The binder, an antibody Fv, covered a patch of proline iminopeptidase from Pseudomonadota made of short stretches of strand and the loops around them, with helices at the edges. The target sequence may represent just one domain of the protein.

Target: MADRDPLTFGIAQRHLDALRQVFARHATIDQVLIFGSRARGTARPGSDIDLAVVAPQMTDAEFSTLWNEIDALPILFKIDLLHWDRITNPALKDNALRDGRPLGSPAPLQTKTTEHS

Starting design: VH: EVQLQQSGPELVKPGASVKVSCKASGYTFDDSSMYWVKQNHGESLEWIAYILPVLGETFYNQKFQGKATVTLDKSSSTAFMHLNSLTSEDSAVYYCARAYDGETFWGQGTLVTVSA VL: QAVVTQESALTTSPGETVTLTCRSSTGAVATDYAVNWVQEKPDHLFSGLIGVENKRNPGVPARFSGSLTGDKAVLTITGAQTEDEAIYFCALGSRGIQVFGGGTKLTVL

Predicted structure:
Amino acid sequence: MADRDPLTFGIAQRHLDALRQVFARHATIDQVLIFGSRARGTARPGSDIDLAVVAPQMTDAEFSTLWNEIDALPILFKIDLLHWDRITNPALKDNALRDGRPLGSPAPLQTKTTEHS
Amino acid sequence: EVQLQQSGPELVKPGASVKVSCKASGYTFDDSSMYWVKQNHGESLEWIAYILPVLGETFYNQKFQGKATVTLDKSSSTAFMHLNSLTSEDSAVYYCARAYDGETFWGQGTLVTVSA
Amino acid sequence: QAVVTQESALTTSPGETVTLTCRSSTGAVATDYAVNWVQEKPDHLFSGLIGVENKRNPGVPARFSGSLTGDKAVLTITGAQTEDEAIYFCALGSRGIQVFGGGTKLTVL
Repeated sequence: MADRDPLTFGIAQRHLDALRQVFARHATIDQVLIFGSRARGTARPGSDIDLAVVAPQMTDAEFSTLWNEIDALPILFKIDLLHWDRITNPALKDNALRDGRPLGSPAPLQTKTTEHS
Repeated sequence: EVQLQQSGPELVKPGASVKVSCKASGYTFDDSSMYWVKQNHGESLEWIAYILPVLGETFYNQKFQGKATVTLDKSSSTAFMHLNSLTSEDSAVYYCARAYDGETFWGQGTLVTVSA
Repeated sequence: QAVVTQESALTTSPGETVTLTCRSSTGAVATDYAVNWVQEKPDHLFSGLIGVENKRNPGVPARFSGSLTGDKAVLTITGAQTEDEAIYFCALGSRGIQVFGGGTKLTVL
């Protein structure tokens, strides 16, 4: 266990940074949520990373691109990525509503205007 | 069919407050995002707020922090925007809007007139 | 803060093809923004037209189409009709923040 980086939701900072850089390439993403055991604070070693993108404007084609980009990251944990606005299973949606938390800082990596306000 | 029905026009004096409503139908209100937009007299548009119900959060344009407050009534599928300490610069048409799957839907607008 | 620029006014005739453009001061429009086109008719009646991936809103006629090239978004009306006389806004979105262009007033004579 190499804990050189601080942990957020049991995730090393280098992995959070990699995820955020992928998400920053998709302007249709309004927010990224983490849910499940990591959001509840009950994760075990090797727990999945359960993520949902709140992206009302995102199409299915763009989501597939995003999913492939996330899947290609060198992160050993299984990452379950959902498109919030397209979840049809009510129980899954209710669980994410109950547990969902923002994934770290909300500032996008590409935003330049927030630095001058 | 998605519909956003807003409350009627308001004529108020400087320093007063108003409450603009937006009643939603044709989709699941409780977990869907919503925007509020101001149209100024010069026809320019500014976003005011973005409501993210999954977090119980509303994100405001910095220009409108302290001016606008959004609340939700899930039982009536209605969002409310409160504008306080009104001045003539707040005279505008205010809209609620929803985006879904690359489509956008707009309320009919609420005219707010601040007149001494 | 991005500045979004549109033509202030354009004039066309019924049956003609007209293009409206939308540019950002801070980035490549094709890659950096979620682009939406909206139509405003009298009295302040807004209707969504074209969204992300050039998707038409329900009920929008096929004569309306969108494209993206590098630093601009383009709304094309192929075979303009008199009822297309309106103000057209583009909205450039990034991570929940929306920046609107100044709007293009289209006159159809």

All structures and binding outcomes here were computational estimates, and none was measured. Residues are numbered sequentially along each chain, not by an antibody scheme. Binder residues are marked heavy-chain or light-chain, and all others belong to the target. At each step a script made swaps in the baseline, the best design up to that point.

## Step 1: CDR-H1, H2, H3 and L2

With heavy-chain Ser33Tyr + heavy-chain Tyr50Leu + heavy-chain Asp101Glu + light-chain Val52Pro, the modelled interface deteriorated sharply. In the baseline, heavy-chain Tyr50 hydrogen-bonded to target Asp30, while heavy-chain Asp101 made a backbone hydrogen bond with Pro56 and a salt bridge with Arg86. Light-chain Val52 rested against Thr28 and Gln57, and heavy-chain Ser33 grazed target Val54 and Pro56.

The variant could not be placed reliably on the target. Leucine lacks tyrosine's hydroxyl, glutamate holds its charge farther out, proline constrains the backbone, and tyrosine needs far more room than serine. Any of these could have contributed, and none was carried forward.

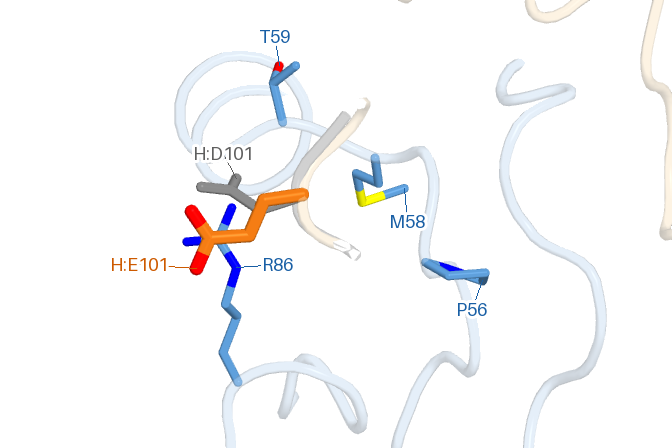
Heavy-chain Asp101Glu near target Pro56 and Arg86, with the old side chain in gray, the new one in orange and the target's residues in blue. The close-ups each come from a single predicted structure, whose polar contacts are dashed; the text follows the consensus of the predictions, so the two can differ.

## Step 2: CDR-L1

Light-chain Tyr33Arg decreased predicted affinity. The tyrosine had only brushed target Ala27, and the arginine variant had no dependable pose, so the contacts did not explain the drop. One possibility was that a positive charge suited this edge of the site poorly. The baseline stayed.

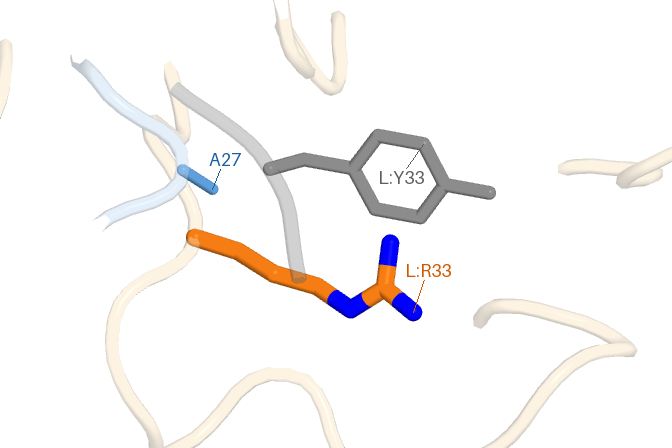
Light-chain Tyr33Arg beside target Ala27.

## Step 3: CDR-L2

Light-chain Val52Asp was computed to be unfavorable. Valine had lain against target Thr28 and Gln57, whereas the model could not settle on a placement with aspartate. A carboxylate is costly to shield from water, and the neighboring light-chain Glu53 was already close to the target's Glu62. More negative charge was probably a poor substitute for a small nonpolar contact, and the valine was kept.

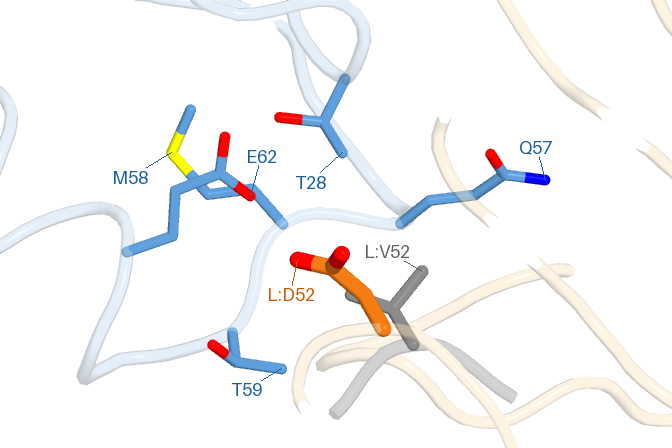
Light-chain Val52Asp with target Thr28, Gln57, Thr59 and Glu62.

## Step 4: CDR-L3

Predicted affinity was essentially unchanged by light-chain Gln98Asn. The swap shortened the side chain by one carbon while keeping its amide, and both versions made only glancing contact with target Gln57. Elsewhere, light-chain Ala34 stopped packing against Thr28, at no evident cost. The baseline remained as it was.

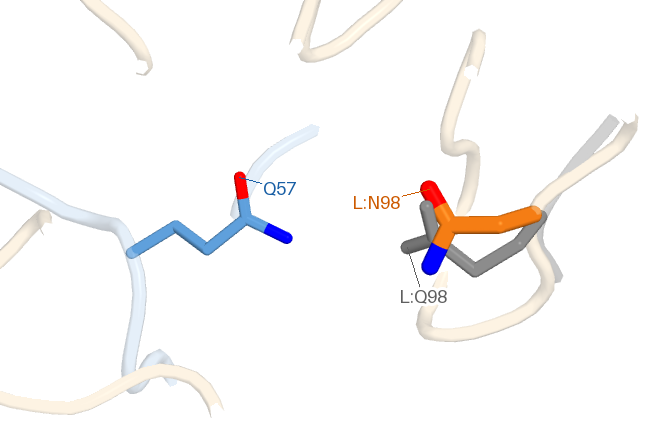
Light-chain Gln98Asn next to target Gln57.

## Step 5: CDR-L1

Light-chain Tyr33Met left the modelled interface about level. Methionine skimmed target Ala27 just as tyrosine had. Heavy-chain Tyr100 gained contacts with Pro56 and the Asp85 backbone, and heavy-chain Asp101 packed against Arg86, but other heavy-chain contacts with Trp84, Leu97 and Leu33 were lost.

The aromatic ring thus seemed dispensable, which suggested that arginine's charge or shape had been the problem in step 2. The swap was not adopted.

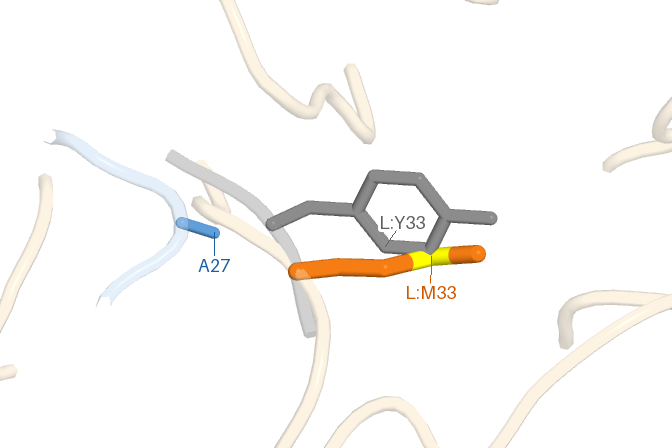
Light-chain Tyr33Met beside target Ala27.

## Step 6: CDR-H3, L1 and L3

Predicted affinity fell steeply with heavy-chain Tyr100Arg + light-chain Asn36Gln + light-chain Gly93Asp + light-chain Gly96Leu. Heavy-chain Tyr100 had packed against target Asp85 and Arg86, and light-chain Asn36 had hydrogen-bonded to Gln57. Light-chain Gly96 had bonded to target Asp30 through its backbone, while light-chain Gly93 lay at the fringe of Ala27.

No trustworthy pose emerged. The new arginine may have been repelled by Arg86, the longer amide may have overshot Gln57, or the loop may have lacked room for two new side chains in place of glycines. These causes could not be separated, and the set was discarded.

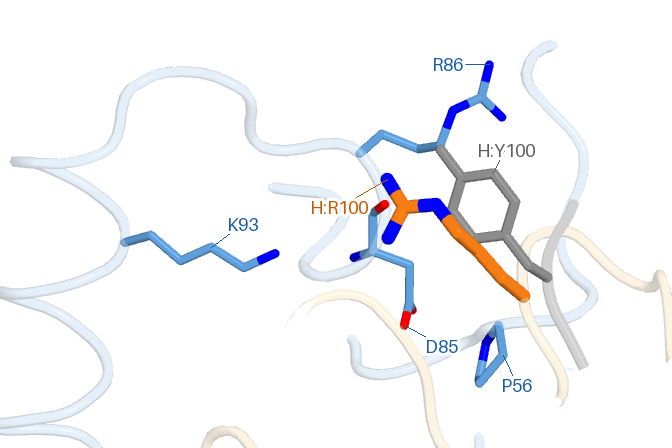
Heavy-chain Tyr100Arg, laid onto the earlier design's pose, with target Pro56, Asp85, Arg86 and Lys93.

## Step 7: CDR-L3

The pair light-chain Arg95Glu + light-chain Gly96Met was computed to be strongly unfavorable. The arginine had shared a backbone hydrogen bond with target Ala27 and leaned on Ala107, and the glycine's backbone had bonded to target Asp30. The variant's position on the target was uncertain. Backbone bonds require a close approach, which methionine may have blocked, and reversing the charge near an aspartate could also have hurt. Neither swap was kept.

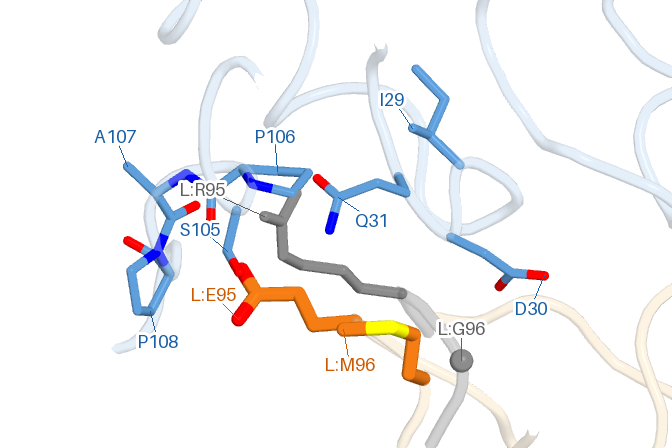
Light-chain Arg95Glu + light-chain Gly96Met near target Asp30, Gln31 and Ala107.

## Step 8: CDR-H2, L1 and L3

Heavy-chain Leu52Ile + heavy-chain Leu55Ile + light-chain Ala34Leu + light-chain Ser94Phe caused a large deterioration in the modelled interface. Heavy-chain Leu52 had packed against target Val54, and heavy-chain Leu55 against Leu33 and Pro102. Light-chain Ala34 had sat against Thr28, with light-chain Ser94 just reaching Ala27.

The model gave no reliable placement. Isoleucine branches closer to the backbone than leucine and may have fitted the hydrophobic patch less well, while both light-chain swaps added bulk that could have crowded the target. The baseline was retained.

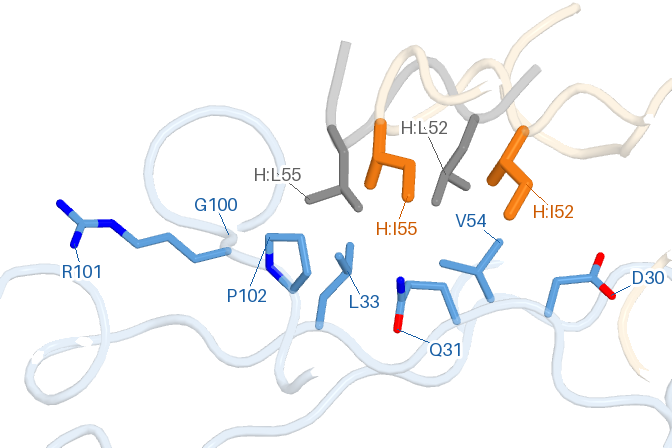
Heavy-chain Leu52Ile + heavy-chain Leu55Ile with target Asp30, Leu33, Val54 and Pro102.

## Step 9: CDR-H3 and L3

Heavy-chain Asp101Asn + light-chain Arg95Lys greatly decreased predicted affinity. Both swaps looked conservative, yet the variant could not be positioned with confidence. Asparagine lacks the charge behind the aspartate's salt bridge to target Arg86. Lysine keeps arginine's charge but loses its flat guanidinium group, at a position that had contacted Ala27 and Ala107. Removing the salt bridge was a plausible cause, though it was not tested alone. Both swaps were dropped.

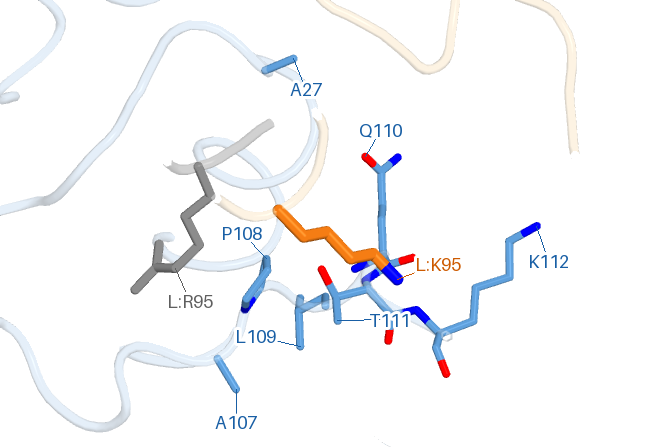
Light-chain Arg95Lys, laid onto the earlier design's pose, with target Ala27, Ala107 and Pro108.

## Step 10: CDR-H2 and L1

The modelled interface deteriorated severely under heavy-chain Tyr50Ala + light-chain Tyr33Lys, and no credible pose was found. Alanine could supply neither the ring nor the hydroxyl that heavy-chain Tyr50 had offered target Asp30. Lysine put a positive charge by Ala27, where arginine had already been unfavorable. Either swap could have been responsible, and the baseline did not change.

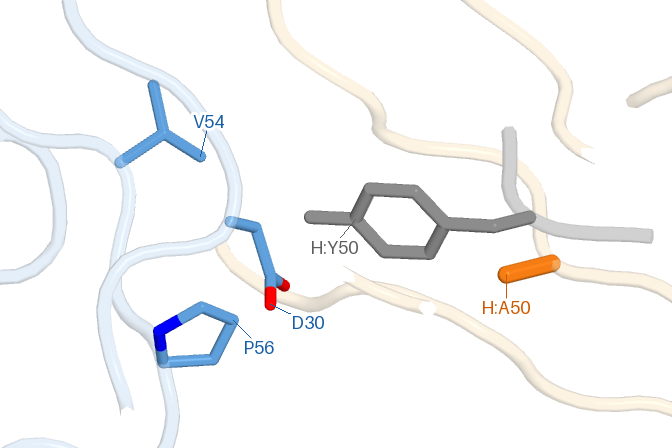
Heavy-chain Tyr50Ala with target Asp30, Val54 and Pro56.

## Step 11: CDR-L1

Light-chain Thr26Gln was computed to be neutral. Neither threonine nor the longer glutamine kept a consistent contact with the target, so the new amide apparently had no partner there. The swap was not taken forward.

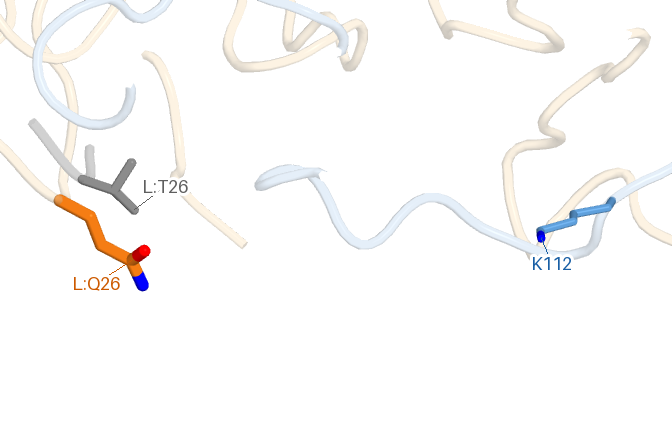
Light-chain Thr26Gln shown with target Lys112.

## Step 12: CDR-L1

With light-chain Thr26Ile, predicted affinity held about steady. Isoleucine, like threonine, made no lasting contact with the target. Since polar and nonpolar replacements behaved alike, the position probably lay outside the working interface. Threonine stayed.

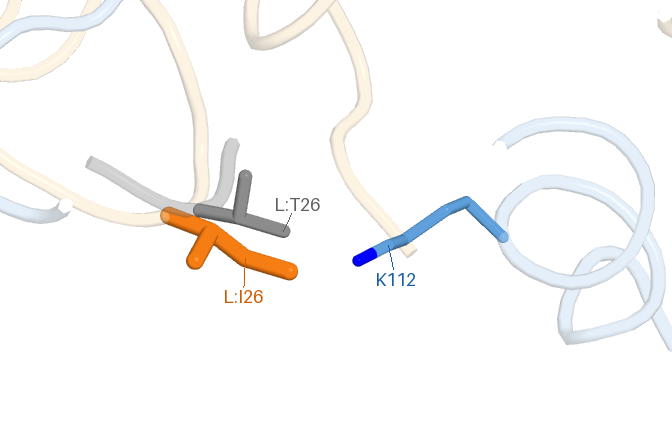
Light-chain Thr26Ile shown with target Lys112.

## Step 13: CDR-L1 and L3

Light-chain Asp32Glu + light-chain Gly96Ala improved the modelled interface. The glutamate grazed target Ala27 as the aspartate had, while the alanine gave up glycine's backbone hydrogen bond to target Asp30 and touched it only lightly.

The binder also shifted on the target. Heavy-chain Ser33 now packed against Pro56, and heavy-chain Leu52 against both Pro56 and target Asp30. Heavy-chain Asp31 lost its backbone bond to Trp84 and its packing on Lys93, and heavy-chain Val54 left Leu33. The gain may have come from this reseating, though neither swap could be credited alone. The pair became part of the baseline.

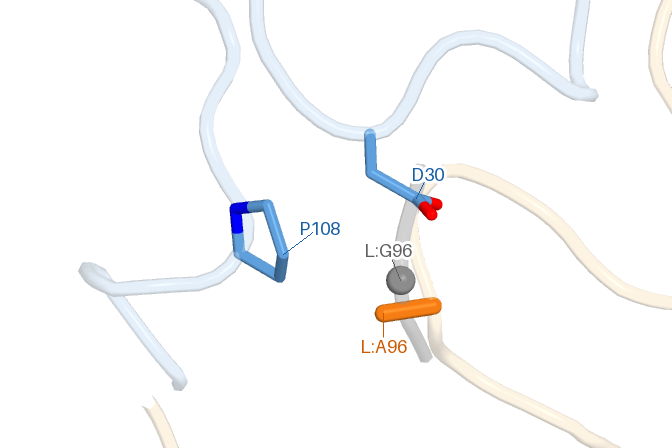
Light-chain Gly96Ala near target Asp30 and Pro108.

## Step 14: CDR-L2 and L3

On the new baseline, light-chain Val52Glu + light-chain Ile97Thr was computed to be highly unfavorable. The valine had packed against target Thr28, the isoleucine had made no regular contact, and the variant had no well-defined pose. As in step 3, an acid had replaced valine on the side facing Glu62. That made glutamate the likelier cause, although threonine might have disturbed its own loop. The pair was set aside.

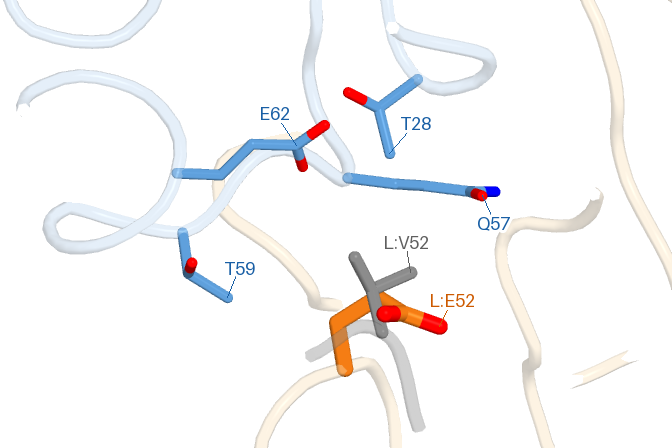
Light-chain Val52Glu with target Thr28, Gln57, Thr59 and Glu62.

## Step 15: CDR-L3

Light-chain Gln98Asn, applied to the step 13 baseline, increased predicted affinity. Glutamine had grazed target Gln57, and asparagine made no persistent contact, so the effect was presumably indirect. Heavy-chain Glu57 gained a hydrogen bond to Gln31, heavy-chain Leu55 packed against Leu33, and heavy-chain Tyr100 met Pro56. In exchange, heavy-chain Ser33 and heavy-chain Leu52 withdrew from Pro56, and heavy-chain Tyr35 lost a hydrogen bond to Gln57.

The same swap had been neutral in step 4, so its value appeared to depend on the surrounding sequence and pose. It joined the baseline.

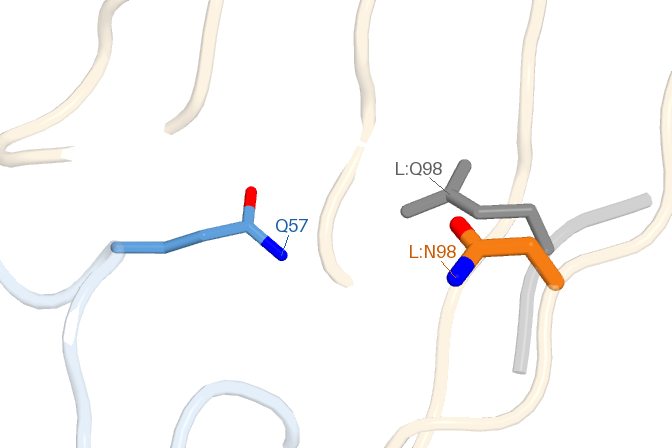
Light-chain Gln98Asn shown with target Gln57.

## Step 16: CDR-H1, L1 and L3

The modelled interface improved with heavy-chain Asp30Ser + light-chain Glu32Ser + light-chain Gly93His + light-chain Ala96Gly. Where light-chain Gly93 had barely reached Ala27, histidine formed a hydrogen bond to target Asp30. Light-chain Ala96 had by then recovered the backbone bond to that aspartate, and the restored glycine kept it. The serines removed negative charges without changing their own contacts: the heavy-chain one stayed clear of the target and the light-chain one brushed Ala27.

Elsewhere, heavy-chain Tyr35 regained its bond to Gln57, heavy-chain Leu52 returned to Pro56, and heavy-chain Asp101 packed against Arg86, while light-chain Val52 left Thr28. The histidine's bond was an appealing explanation, but no variant isolated it. The whole set was carried forward.

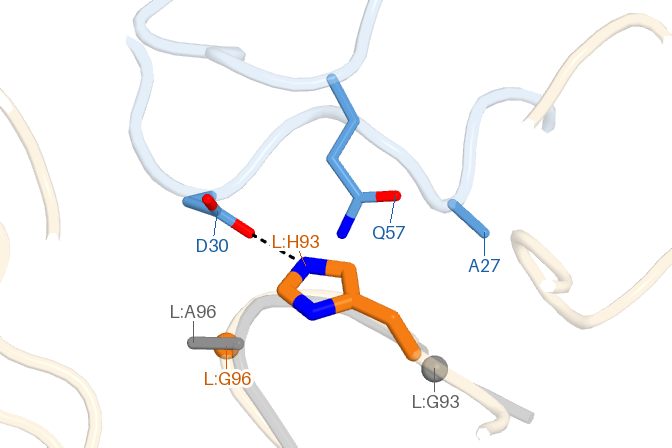
Light-chain Gly93His + light-chain Ala96Gly with target Ala27, Asp30 and Gln57.

## What this target wants from a binder

The step 16 design was the best overall, with predicted affinity far above the start, although its modelled interface was only moderately confident. It differed from the start by heavy-chain Asp30Ser + light-chain Asp32Ser + light-chain Gly93His + light-chain Gln98Asn.

Final design: VH: EVQLQQSGPELVKPGASVKVSCKASGYTFSDSSMYWVKQNHGESLEWIAYILPVLGETFYNQKFQGKATVTLDKSSSTAFMHLNSLTSEDSAVYYCARAYDGETFWGQGTLVTVSA VL: QAVVTQESALTTSPGETVTLTCRSSTGAVATSYAVNWVQEKPDHLFSGLIGVENKRNPGVPARFSGSLTGDKAVLTITGAQTEDEAIYFCALHSRGINVFGGGTKLTVL

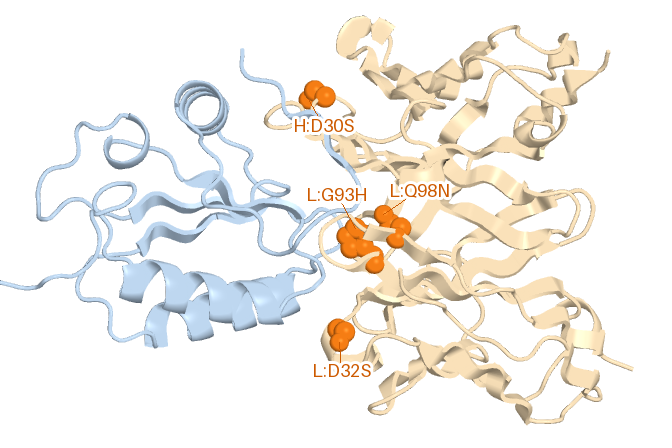
The whole final complex, with the target in pale blue, the binder in pale orange and the side chains that differ from the start as orange spheres.

The predictions favored hydrogen-bond partners around two target residues. Target Asp30 was served by heavy-chain Tyr50, light-chain His93 and the backbone of light-chain Gly96. Gln57 was held by heavy-chain Tyr35, light-chain Asn36 and the backbone of heavy-chain Gly102. Nearby, heavy-chain Glu57 bonded to Gln31, and light-chain Arg95 bonded to the backbone at Ala24 and Ala27.

They also favored acids opposite the target's basic residues, with heavy-chain Asp101 at Arg86 and heavy-chain Asp31 at Lys93. Heavy-chain Tyr100 supplied an aromatic side chain that packed on Pro56 and bonded to Arg86 and the Asp85 backbone. Aliphatic side chains at heavy-chain Leu52, Val54 and Leu55 covered the target's Leu33, Val54, Pro56, Trp84 and Pro102. Many of these roles rested on modelled contacts or combined swaps, without individual tests.

The predictions argued against an acid in place of light-chain Val52 and a positive charge in place of light-chain Tyr33. More tentatively, they disfavored removing the charge of heavy-chain Asp101, losing heavy-chain Tyr50, or putting anything as bulky as leucine or methionine at light-chain position 96, where the favored designs carried glycine or alanine.